Engineer: The target is a CHCH domain-containing protein from Heterotrichida, possibly just one domain of it: MSWNFFDSWKSKRSSEKPIKCNEKEMADQESKCKKIYSVWQECVDNCGFNDPVCREKHLDKYYKCVTIQNRMKTYLLDQDLHK

The starting antibody Fv is: VH: QVQLQESGPGLVKPSETLSLTCSVSGASVSSGSWIWIRQPAGKGLEWIGRFLKNGSIYYNPSLRSRVTMSVDTSKNQFSLKLTSVTAADTAVYYCARRDFDYGTGKRKMYWGQGTLVTVSS VL: DIQMTQSPATLSASVGDRVSITCRASQSILSNLAWYQQKPGKAPKLLIYKASTLASGVPSRFSGSGSGSEFTLTISSLQPDDFAIYYCQQGYSQPFTFGQGTKVEIK

Co-folded model of the target and the binder:
Amino acid sequence: MSWNFFDSWKSKRSSEKPIKCNEKEMADQESKCKKIYSVWQECVDNCGFNDPVCREKHLDKYYKCVTIQNRMKTYLLDQDLHK
Amino acid sequence: QVQLQESGPGLVKPSETLSLTCSVSGASVSSGSWIWIRQPAGKGLEWIGRFLKNGSIYYNPSLRSRVTMSVDTSKNQFSLKLTSVTAADTAVYYCARRDFDYGTGKRKMYWGQGTLVTVSS
Amino acid sequence: DIQMTQSPATLSASVGDRVSITCRASQSILSNLAWYQQKPGKAPKLLIYKASTLASGVPSRFSGSGSGSEFTLTISSLQPDDFAIYYCQQGYSQPFTFGQGTKVEIK
């Protein structure tokens, strides 16, 4: 899918400030977001993709997690550019 | 190995209650998500409802007023009751367990062999 | 409820044939579709979920495609073990409704 919730959300991340981090902290955040994604996937597998509780409770947590992840990525990319 | 086996009366009179039990071995009944599905002779499959390990239940609206699902952890059993039965409720009834693998995101399904329930005078 | 319609109702084919079964949903279900195989006297067996993900232990000759409201199950080279009834089921909204089935039989 070229256009979906995650693509729309990614296009908005450019307005947010970088978050200072190292590579270990970045890896920890990615692992955390993968775990949250899996919880959302189980919810929709059990209750249906269109289930509003799955969307509001679990997808929102994933959205917030990936927002932090992308701000960390921006910081690390900025550090590479000024080497 | 997870194994499921349905048991029940086979024959039920009209207006009475159909009661089925799914006996579970190889896993705890409390650790899985559960489904009942039925299939009238020579016809398609009908999803009856699901029971999640957190106690959440959803019944097919077409059956909601007559159906109840429950779990007995001490006997490791998952059960179905359908009240006020008619000939239209004659079908093979299947219980199923659905597991979700958090690591891979993959769905696994386990099925019983099915049990025929006939509604007849 | 979301209605699921399969075609054809019956498909006659020979061993080695490439066969395809179509499933249509009454509204978009994105990719939330599963395919099941059922042989006489047996419980259904999950083949594919999320439209194209092959279930564990299912031969690679089975594949699924489609999104939105139209989906296809394909068997690339039909084997004797594949003569059965096939059902689609949507996982978008409860109740999770099934298609009416497609019987694949020996020509």
């Amino acid at each position: 899918m070229s256009w979906n919730f995650f693509d729309s959300w990614k296009s908005k991340r450019s307005s947010e400030k970088p978050i200072k981090c190292n590579e270990k902290e970045m890896a920890d955040q990615e692992s955390k977001c993968k775990k949250i994604y899996s919880v959302w996937q189980e919810c929709v597998d059990n209750c249906g993709f269109n289930d509003p509780v799955c969307r509001e409770k679990h997808l929102d947590k994933y959205y917030k997690c990936v927002t932090i992840q992308n701000r960390m990525k921006t910081y690390l990319l900025d550090q590479d550019l000024h080497k | 190995q997870v194994q499921l086996q349905e048991s029940g009366p086979g024959l039920v009179k009209p207006s009475e209650t159909l009661s089925l039990t799914c006996s579970v071995s190889g896993a705890s009944v409390s650790s899985g998500s559960w489904i009942w599905i039925r299939q009238p002779a020579g016809k398609g499959l009908e999803w009856i409802g699901r029971f999640l390990k957190n106690g959440s239940i959803y019944y097919n609206p077409s059956l909601r007023s007559r159906v109840t699902m429950s779990v007995d952890t001490s006997k490791n059993q998952f059960s179905l009751k359908l009240t006020s039965v008619t000939a239209a409720d004659t079908a093979v009834y299947y219980c199923a367990r659905r597991d979700f693998d958090y690591g891979t995101g993959k769905r696994k399904m386990y099925w019983g062999q099915g049990t025929l329930v006939t509604v007849s005078s | 409820d979301i209605q699921m319609t399969q075609s054809p109702a019956t498909l006659s084919a020979s061993v080695g044939d490439r066969v395809s079964i179509t499933c249509r949903a009454s509204q978009s279900i994105l990719s939330n579709l599963a395919w099941y195989q059922q042989k006489p006297g047996k419980a259904p067996k999950l083949l594919i979920y999320k439209a194209s993900t092959l279930a564990s232990g299912v031969p690679s000759r089975f594949s699924g495609s489609g999104s939105g409201s139209e989906f296809t199950l394909t068997i690339s080279s039909l084997q004797p073990d594949d003569f059965a009834i096939y059902y689609c089921q949507q996982g978008y909204s409860q109740p999770f409704t099934f298609g009416q089935g497609t019987k694949v039989e020996i020509k």

Where does it sit?

Analyst: On a helical stretch from Lys35 to Cys47 and the following loop, Gly48 to Asn50. VH faces the helix, including acidic Glu42 and Asp45, while VL covers the loop around Phe49. Numbering is sequential along each chain, and residues without a VH or VL label are the target's. All structures and outcomes here are computed predictions, plausible but not measured.

Engineer: What happens with VH R50V/F100L and VL F96R?

Analyst: They are predicted to diminish binding sharply, and no reliable pose emerges. At the start, VH Arg50 grazes Asn46 and Cys47, VH Phe100 lies against Gln41, Glu42 and Asp45, and VL Phe96 covers Asn46 to Gly48. Removing both rings may cost too much packing.

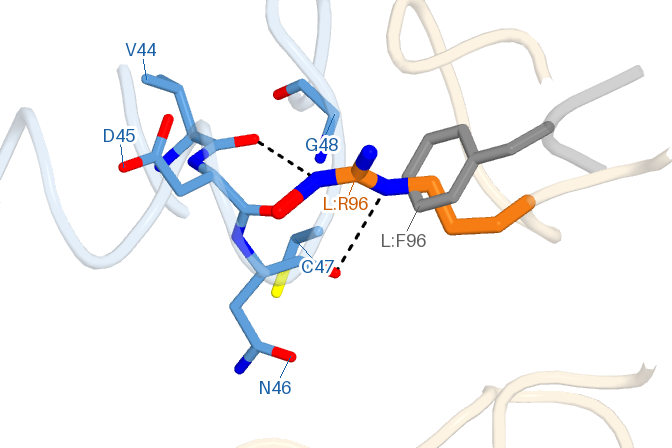
VL F96R near Val44 to Gly48, with the old side chain gray, the new one orange and target residues blue. Only one of the repeated predictions is pictured each time, with dashes for its possible hydrogen bonds; the text follows the consensus of the predictions, so the two can differ.

Engineer: And VL L30M, in CDR-L1?

Analyst: This is predicted to boost binding, and it becomes the running best. Both leucine and methionine rest against Phe49, so the contacts don't explain the gain. The more flexible methionine may fit the ring better.

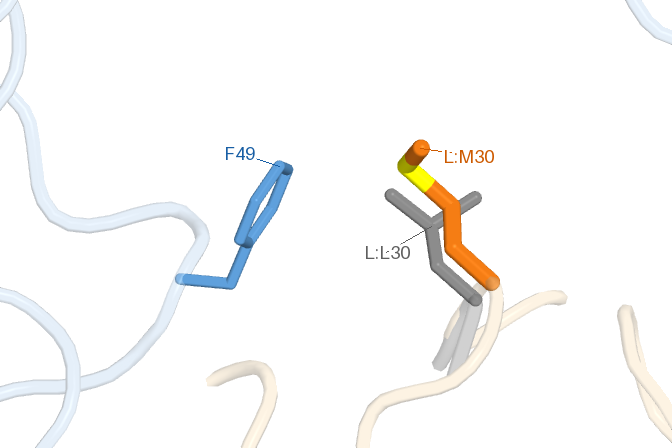
VL L30M beside Phe49.

Engineer: How about VH S33K with VL Y92F/S93D/Q94F?

Analyst: Predicted binding is greatly diminished, and the pose shifts. VH Lys33 gains a salt bridge to Asp45, but VH Lys53 loses its bridge to Glu42. VL Phe92 keeps Phe49 and lets go of Asn50, while VL Phe94 cannot make glutamine's hydrogen bond to the Cys47 backbone. The new charge pairs apparently don't compensate.

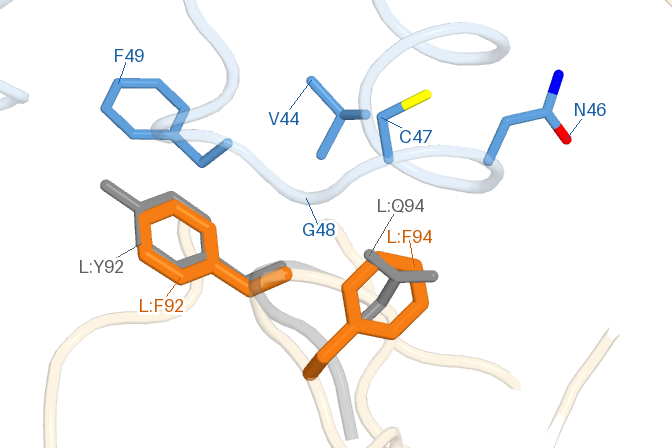
VL Y92F/Q94F near Asn46 to Phe49, with the old binder laid onto the new pose.

Engineer: What about VH S33I/F100Y/G105V with VL S93D?

Analyst: These are predicted to diminish binding severely, leaving no dependable pose. VH Ser33, VH Gly105 and VL Ser93 only brush the target in the running best, whereas VH Phe100 is well packed. Larger side chains might crowd the interface, but no single edit can be blamed.

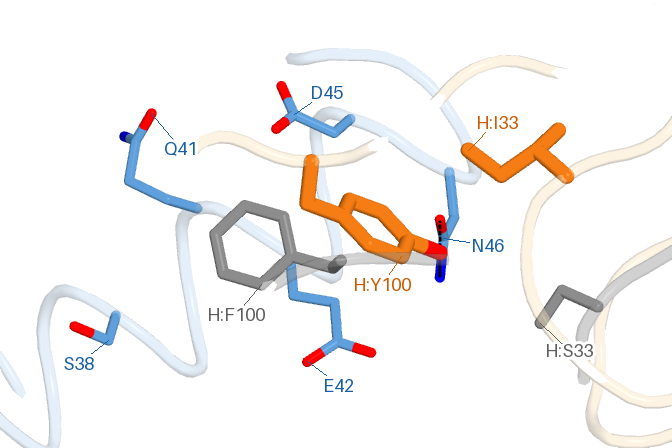
VH F100Y/S33I near Gln41, Glu42, Asp45 and Asn46.

Engineer: Take VH F100T/Y102R with VL Q94M.

Analyst: The prediction is greatly diminished binding, with the pose uncertain. VH Tyr102 normally covers Ser38, Val39 and Glu42 and hydrogen-bonds to Glu42. This design removes that ring and the one at VH 100, plus the VL amide that bonds to Cys47, probably weakening both ends of the site.

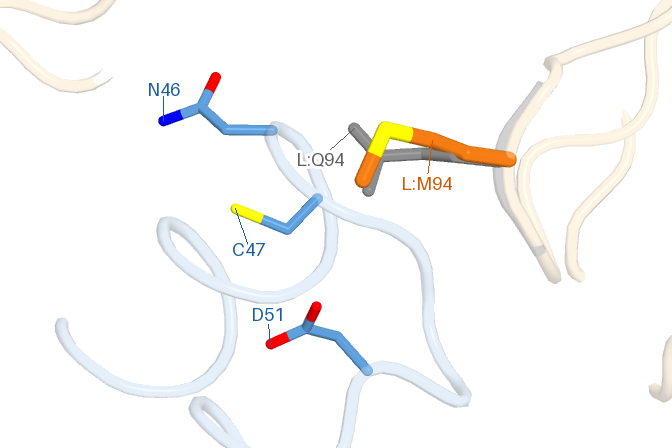
VL Q94M near Asn46, Cys47 and Asp51.

Engineer: And VH W34L with VL N32R/Y92F/S93R?

Analyst: They are predicted to diminish binding. The Fv takes a different pose, in which VL 32 trades Phe49 for a salt bridge with Asp45, and VL 92 and 93 lose steady contact. VH 34 has none before or after. The bridge seems a poor exchange for holding the loop.

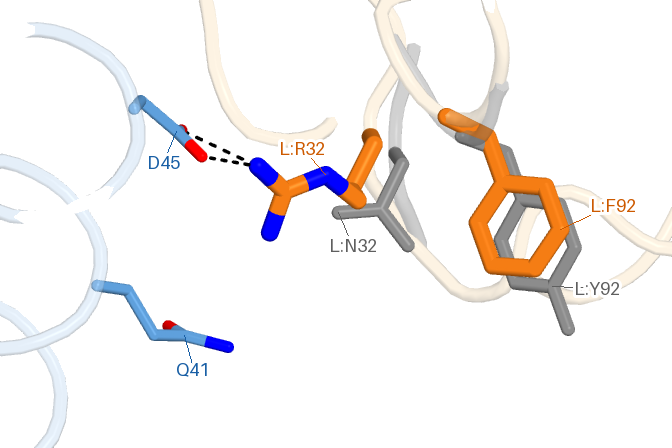
VL Y92F/N32R with Gln41 and Asp45, the old binder laid onto the new pose.

Engineer: What do VH Y102I and VL N32F/K50W/G91K do?

Analyst: Together they are predicted to boost binding, and they join VL L30M in the running best. VH Ile102 keeps tyrosine's packing partners, losing the Glu42 hydrogen bond but making one from its backbone to Ser38. VL Phe32 reaches Val44 as well as Phe49, a good nonpolar match. VL Trp50 lies against Trp3, Trp40, Gln41 and Val44 and hydrogen-bonds to Asp45, where lysine only skimmed Gln41. VL Lys91 bonds to the Asp45 backbone, replacing glycine's backbone bond with Phe49. The credit can't be divided.

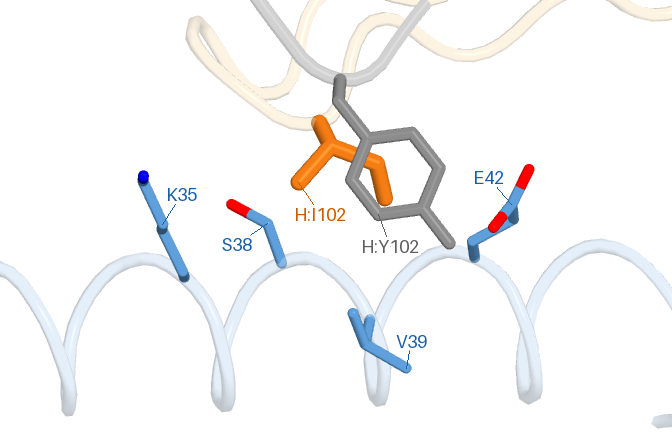
VH Y102I near Lys35, Ser38, Val39 and Glu42.

Engineer: What about VL Y92K alone, in CDR-L3?

Analyst: It is predicted to diminish binding steeply. Tyrosine holds Phe49 and Asn50 through packing and backbone hydrogen bonds, but lysine holds only Phe49. The VH Lys53 bridge to Glu42 also disappears, so the disturbance may spread across this interface.

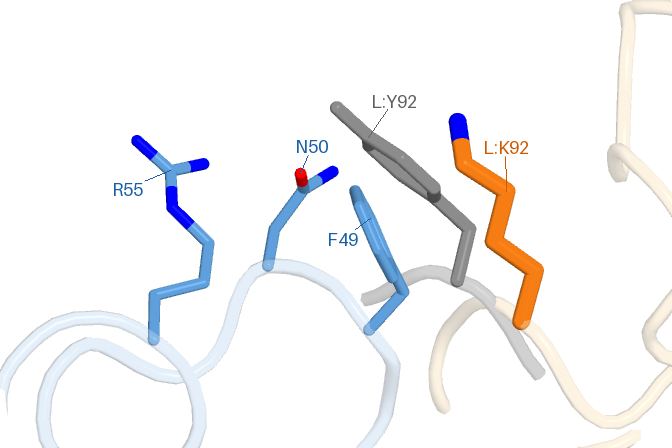
VL Y92K near Phe49, Asn50 and Arg55.

Engineer: And VL W50K/Y92K together with VH S33N?

Analyst: This combination is predicted to boost binding and becomes the running best. VL Lys92 again holds only Phe49, the restored VL Lys50 has no steady contact, and VH Asn33 grazes Asn46 as serine did. The gains are at Asp45, where VH Arg98 forms a salt bridge and VH Phe100 and VH Arg107 pack. Removing the bulky tryptophan may let CDR-H3 settle there, though that edit isn't isolated. The effect of VL Y92K evidently depends on its companions.

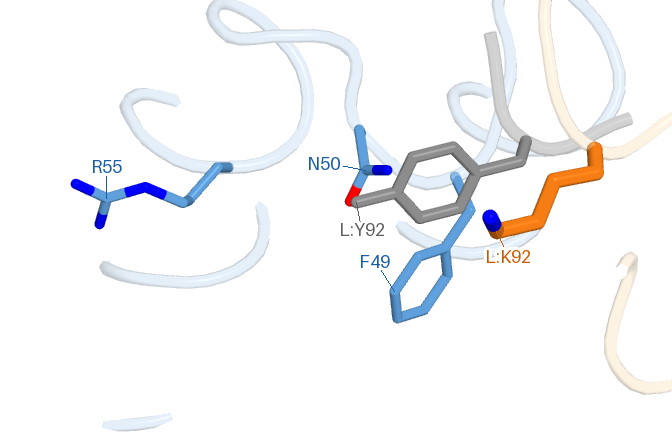
VL Y92K with Phe49, Asn50 and Arg55.

Engineer: How does VH F100E fare, in CDR-H3?

Analyst: Binding is predicted to be much diminished. Glutamate touches only Glu42, where the ring also spanned Gln41 and Asp45, and VH Ile102 loses Ser38. VL Lys91 gains a bridge to Asp45, but an acid probably suits this acidic surface poorly.

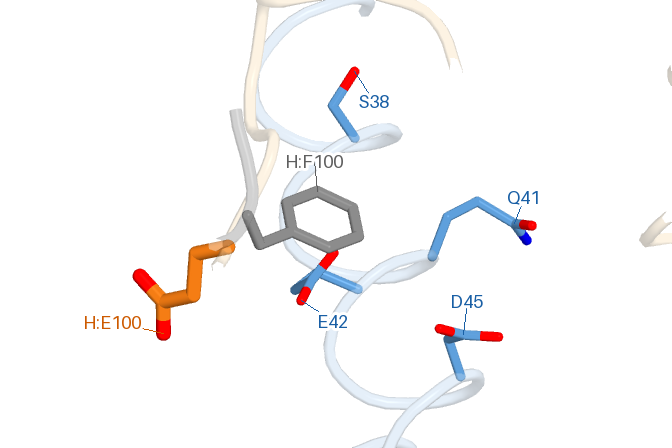
VH F100E near Ser38, Gln41, Glu42 and Asp45.

Engineer: What of VH N33Q with VL K91S/Q94N?

Analyst: A large drop in binding is predicted, without a trustworthy pose. VH Asn33 has little contact to lose, but VL Lys91 and VL Gln94 bond to the backbones of Asp45 and Cys47. Shorter side chains may not reach them.

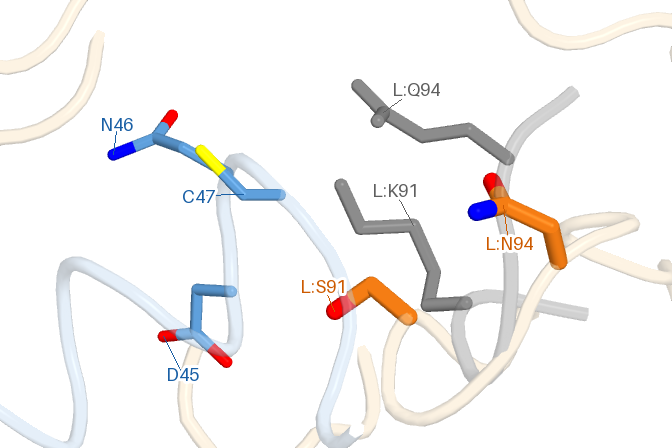
VL K91S/Q94N near Asp45, Asn46 and Cys47.

Engineer: Consider VH F100R with VL M30L/K92W.

Analyst: They are predicted to diminish binding heavily. VH Arg100 forms salt bridges with Glu42 and Asp45, VL Trp92 recovers Asn50, and VL Leu30 still meets Phe49. However, the ring's packing is gone, and VH Ile102 loses Ser38 and Val39. Complementary charge seems insufficient, although undoing VL L30M may also contribute.

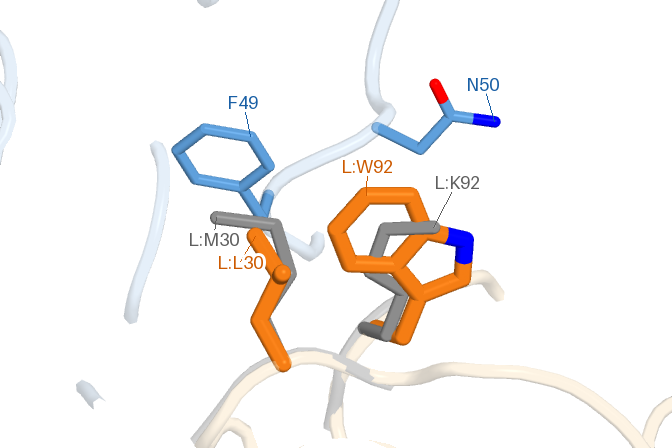
VL K92W/M30L near Phe49 and Asn50, with the old binder laid onto the new pose.

Engineer: And VH F100D by itself?

Analyst: That is predicted to diminish binding greatly. Aspartate packs only against Glu42, and both it and VH Asp101 sit close to that like charge. The hydrogen bonds from VH Ile102 to Ser38 and VL Lys91 to Asp45 vanish. Repulsion probably compounds the loss of the ring.

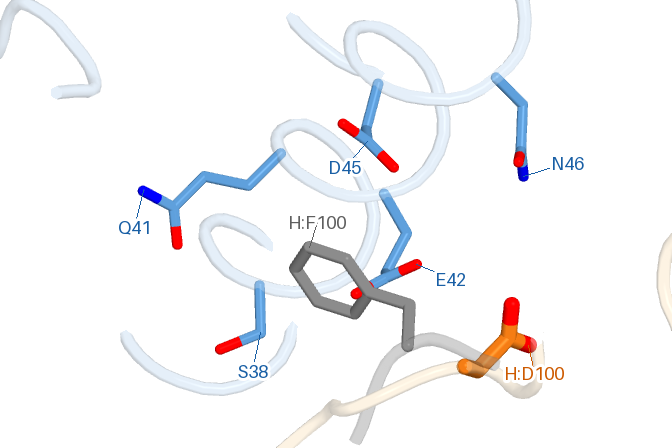
VH F100D near Ser38, Gln41, Glu42, Asp45 and Asn46.

Engineer: What does VL F96W do, in CDR-L3?

Analyst: Predicted binding is strongly diminished. Tryptophan keeps Asn46 and Cys47 but loses Gly48, even as VH Arg50 and VH Tyr58 gain packing nearby. The larger ring may fit less snugly where the helix turns into the loop.

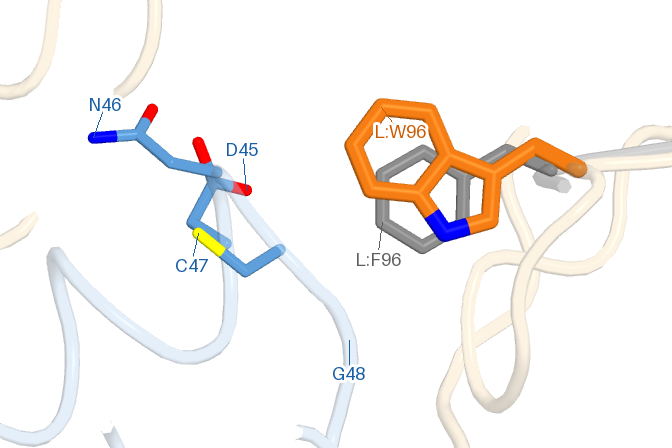
VL F96W near Asp45 to Gly48, with the old binder laid onto the new pose.

Engineer: How about VH N33K/I102Y/K108F with VL K92F?

Analyst: These are predicted to diminish binding. VH Lys33 packs against Asn46, VH Tyr102 regains the Glu42 hydrogen bond, and VL Phe92 picks up Asn50, while VH 108 still has no steady contact. VH Phe100 loses Asp45, but the contacts don't clearly explain the decline.

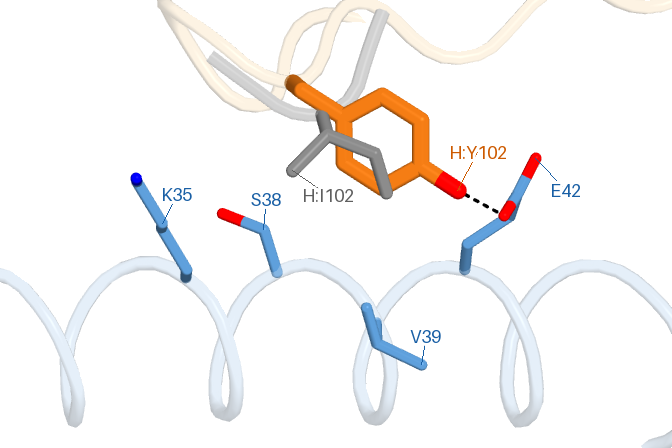
VH I102Y with Lys35, Ser38, Val39 and Glu42.

Engineer: Which design is best overall?

Analyst: The one carrying VH S33N/Y102I and VL L30M/N32F/G91K/Y92K, with VL 50 back at lysine. It is predicted to bind far better than the start, with a confidently modelled interface: VH: QVQLQESGPGLVKPSETLSLTCSVSGASVSSGNWIWIRQPAGKGLEWIGRFLKNGSIYYNPSLRSRVTMSVDTSKNQFSLKLTSVTAADTAVYYCARRDFDIGTGKRKMYWGQGTLVTVSS VL: DIQMTQSPATLSASVGDRVSITCRASQSIMSFLAWYQQKPGKAPKLLIYKASTLASGVPSRFSGSGSGSEFTLTISSLQPDDFAIYYCQQKKSQPFTFGQGTKVEIK

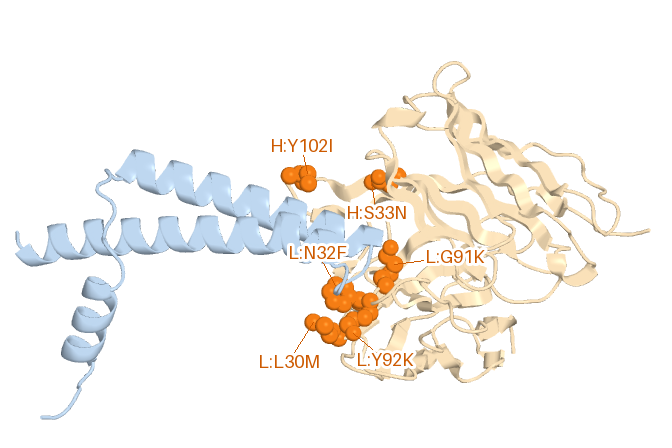
The whole final complex, with the target pale blue, the binder pale orange and side chains that differ from the start as orange spheres.

Engineer: So what does this target want?

Analyst: The predictions favor nonpolar packing along the helix, with positive charges beside it. VH Phe100 spans Gln41, Glu42 and Asp45, VH Ile102 covers Ser38 and Val39, and VH Leu52 meets Asn46. VH Lys53 pairs with Glu42, and VH Arg98 and VH Arg107 with Asp45.

Toward the loop, they favor VL Met30 and VL Phe32 around Phe49, VL Phe96 over Asn46 to Gly48, and long polar side chains at VL 91 and 94 to reach the target's backbone. VL 92 bonds to Phe49 through its own backbone, and its best side chain depends on the other edits.

They argue against replacing VH Phe100, especially with an acid, against enlarging VL Phe96 to tryptophan, and against trading established packing for extra salt bridges.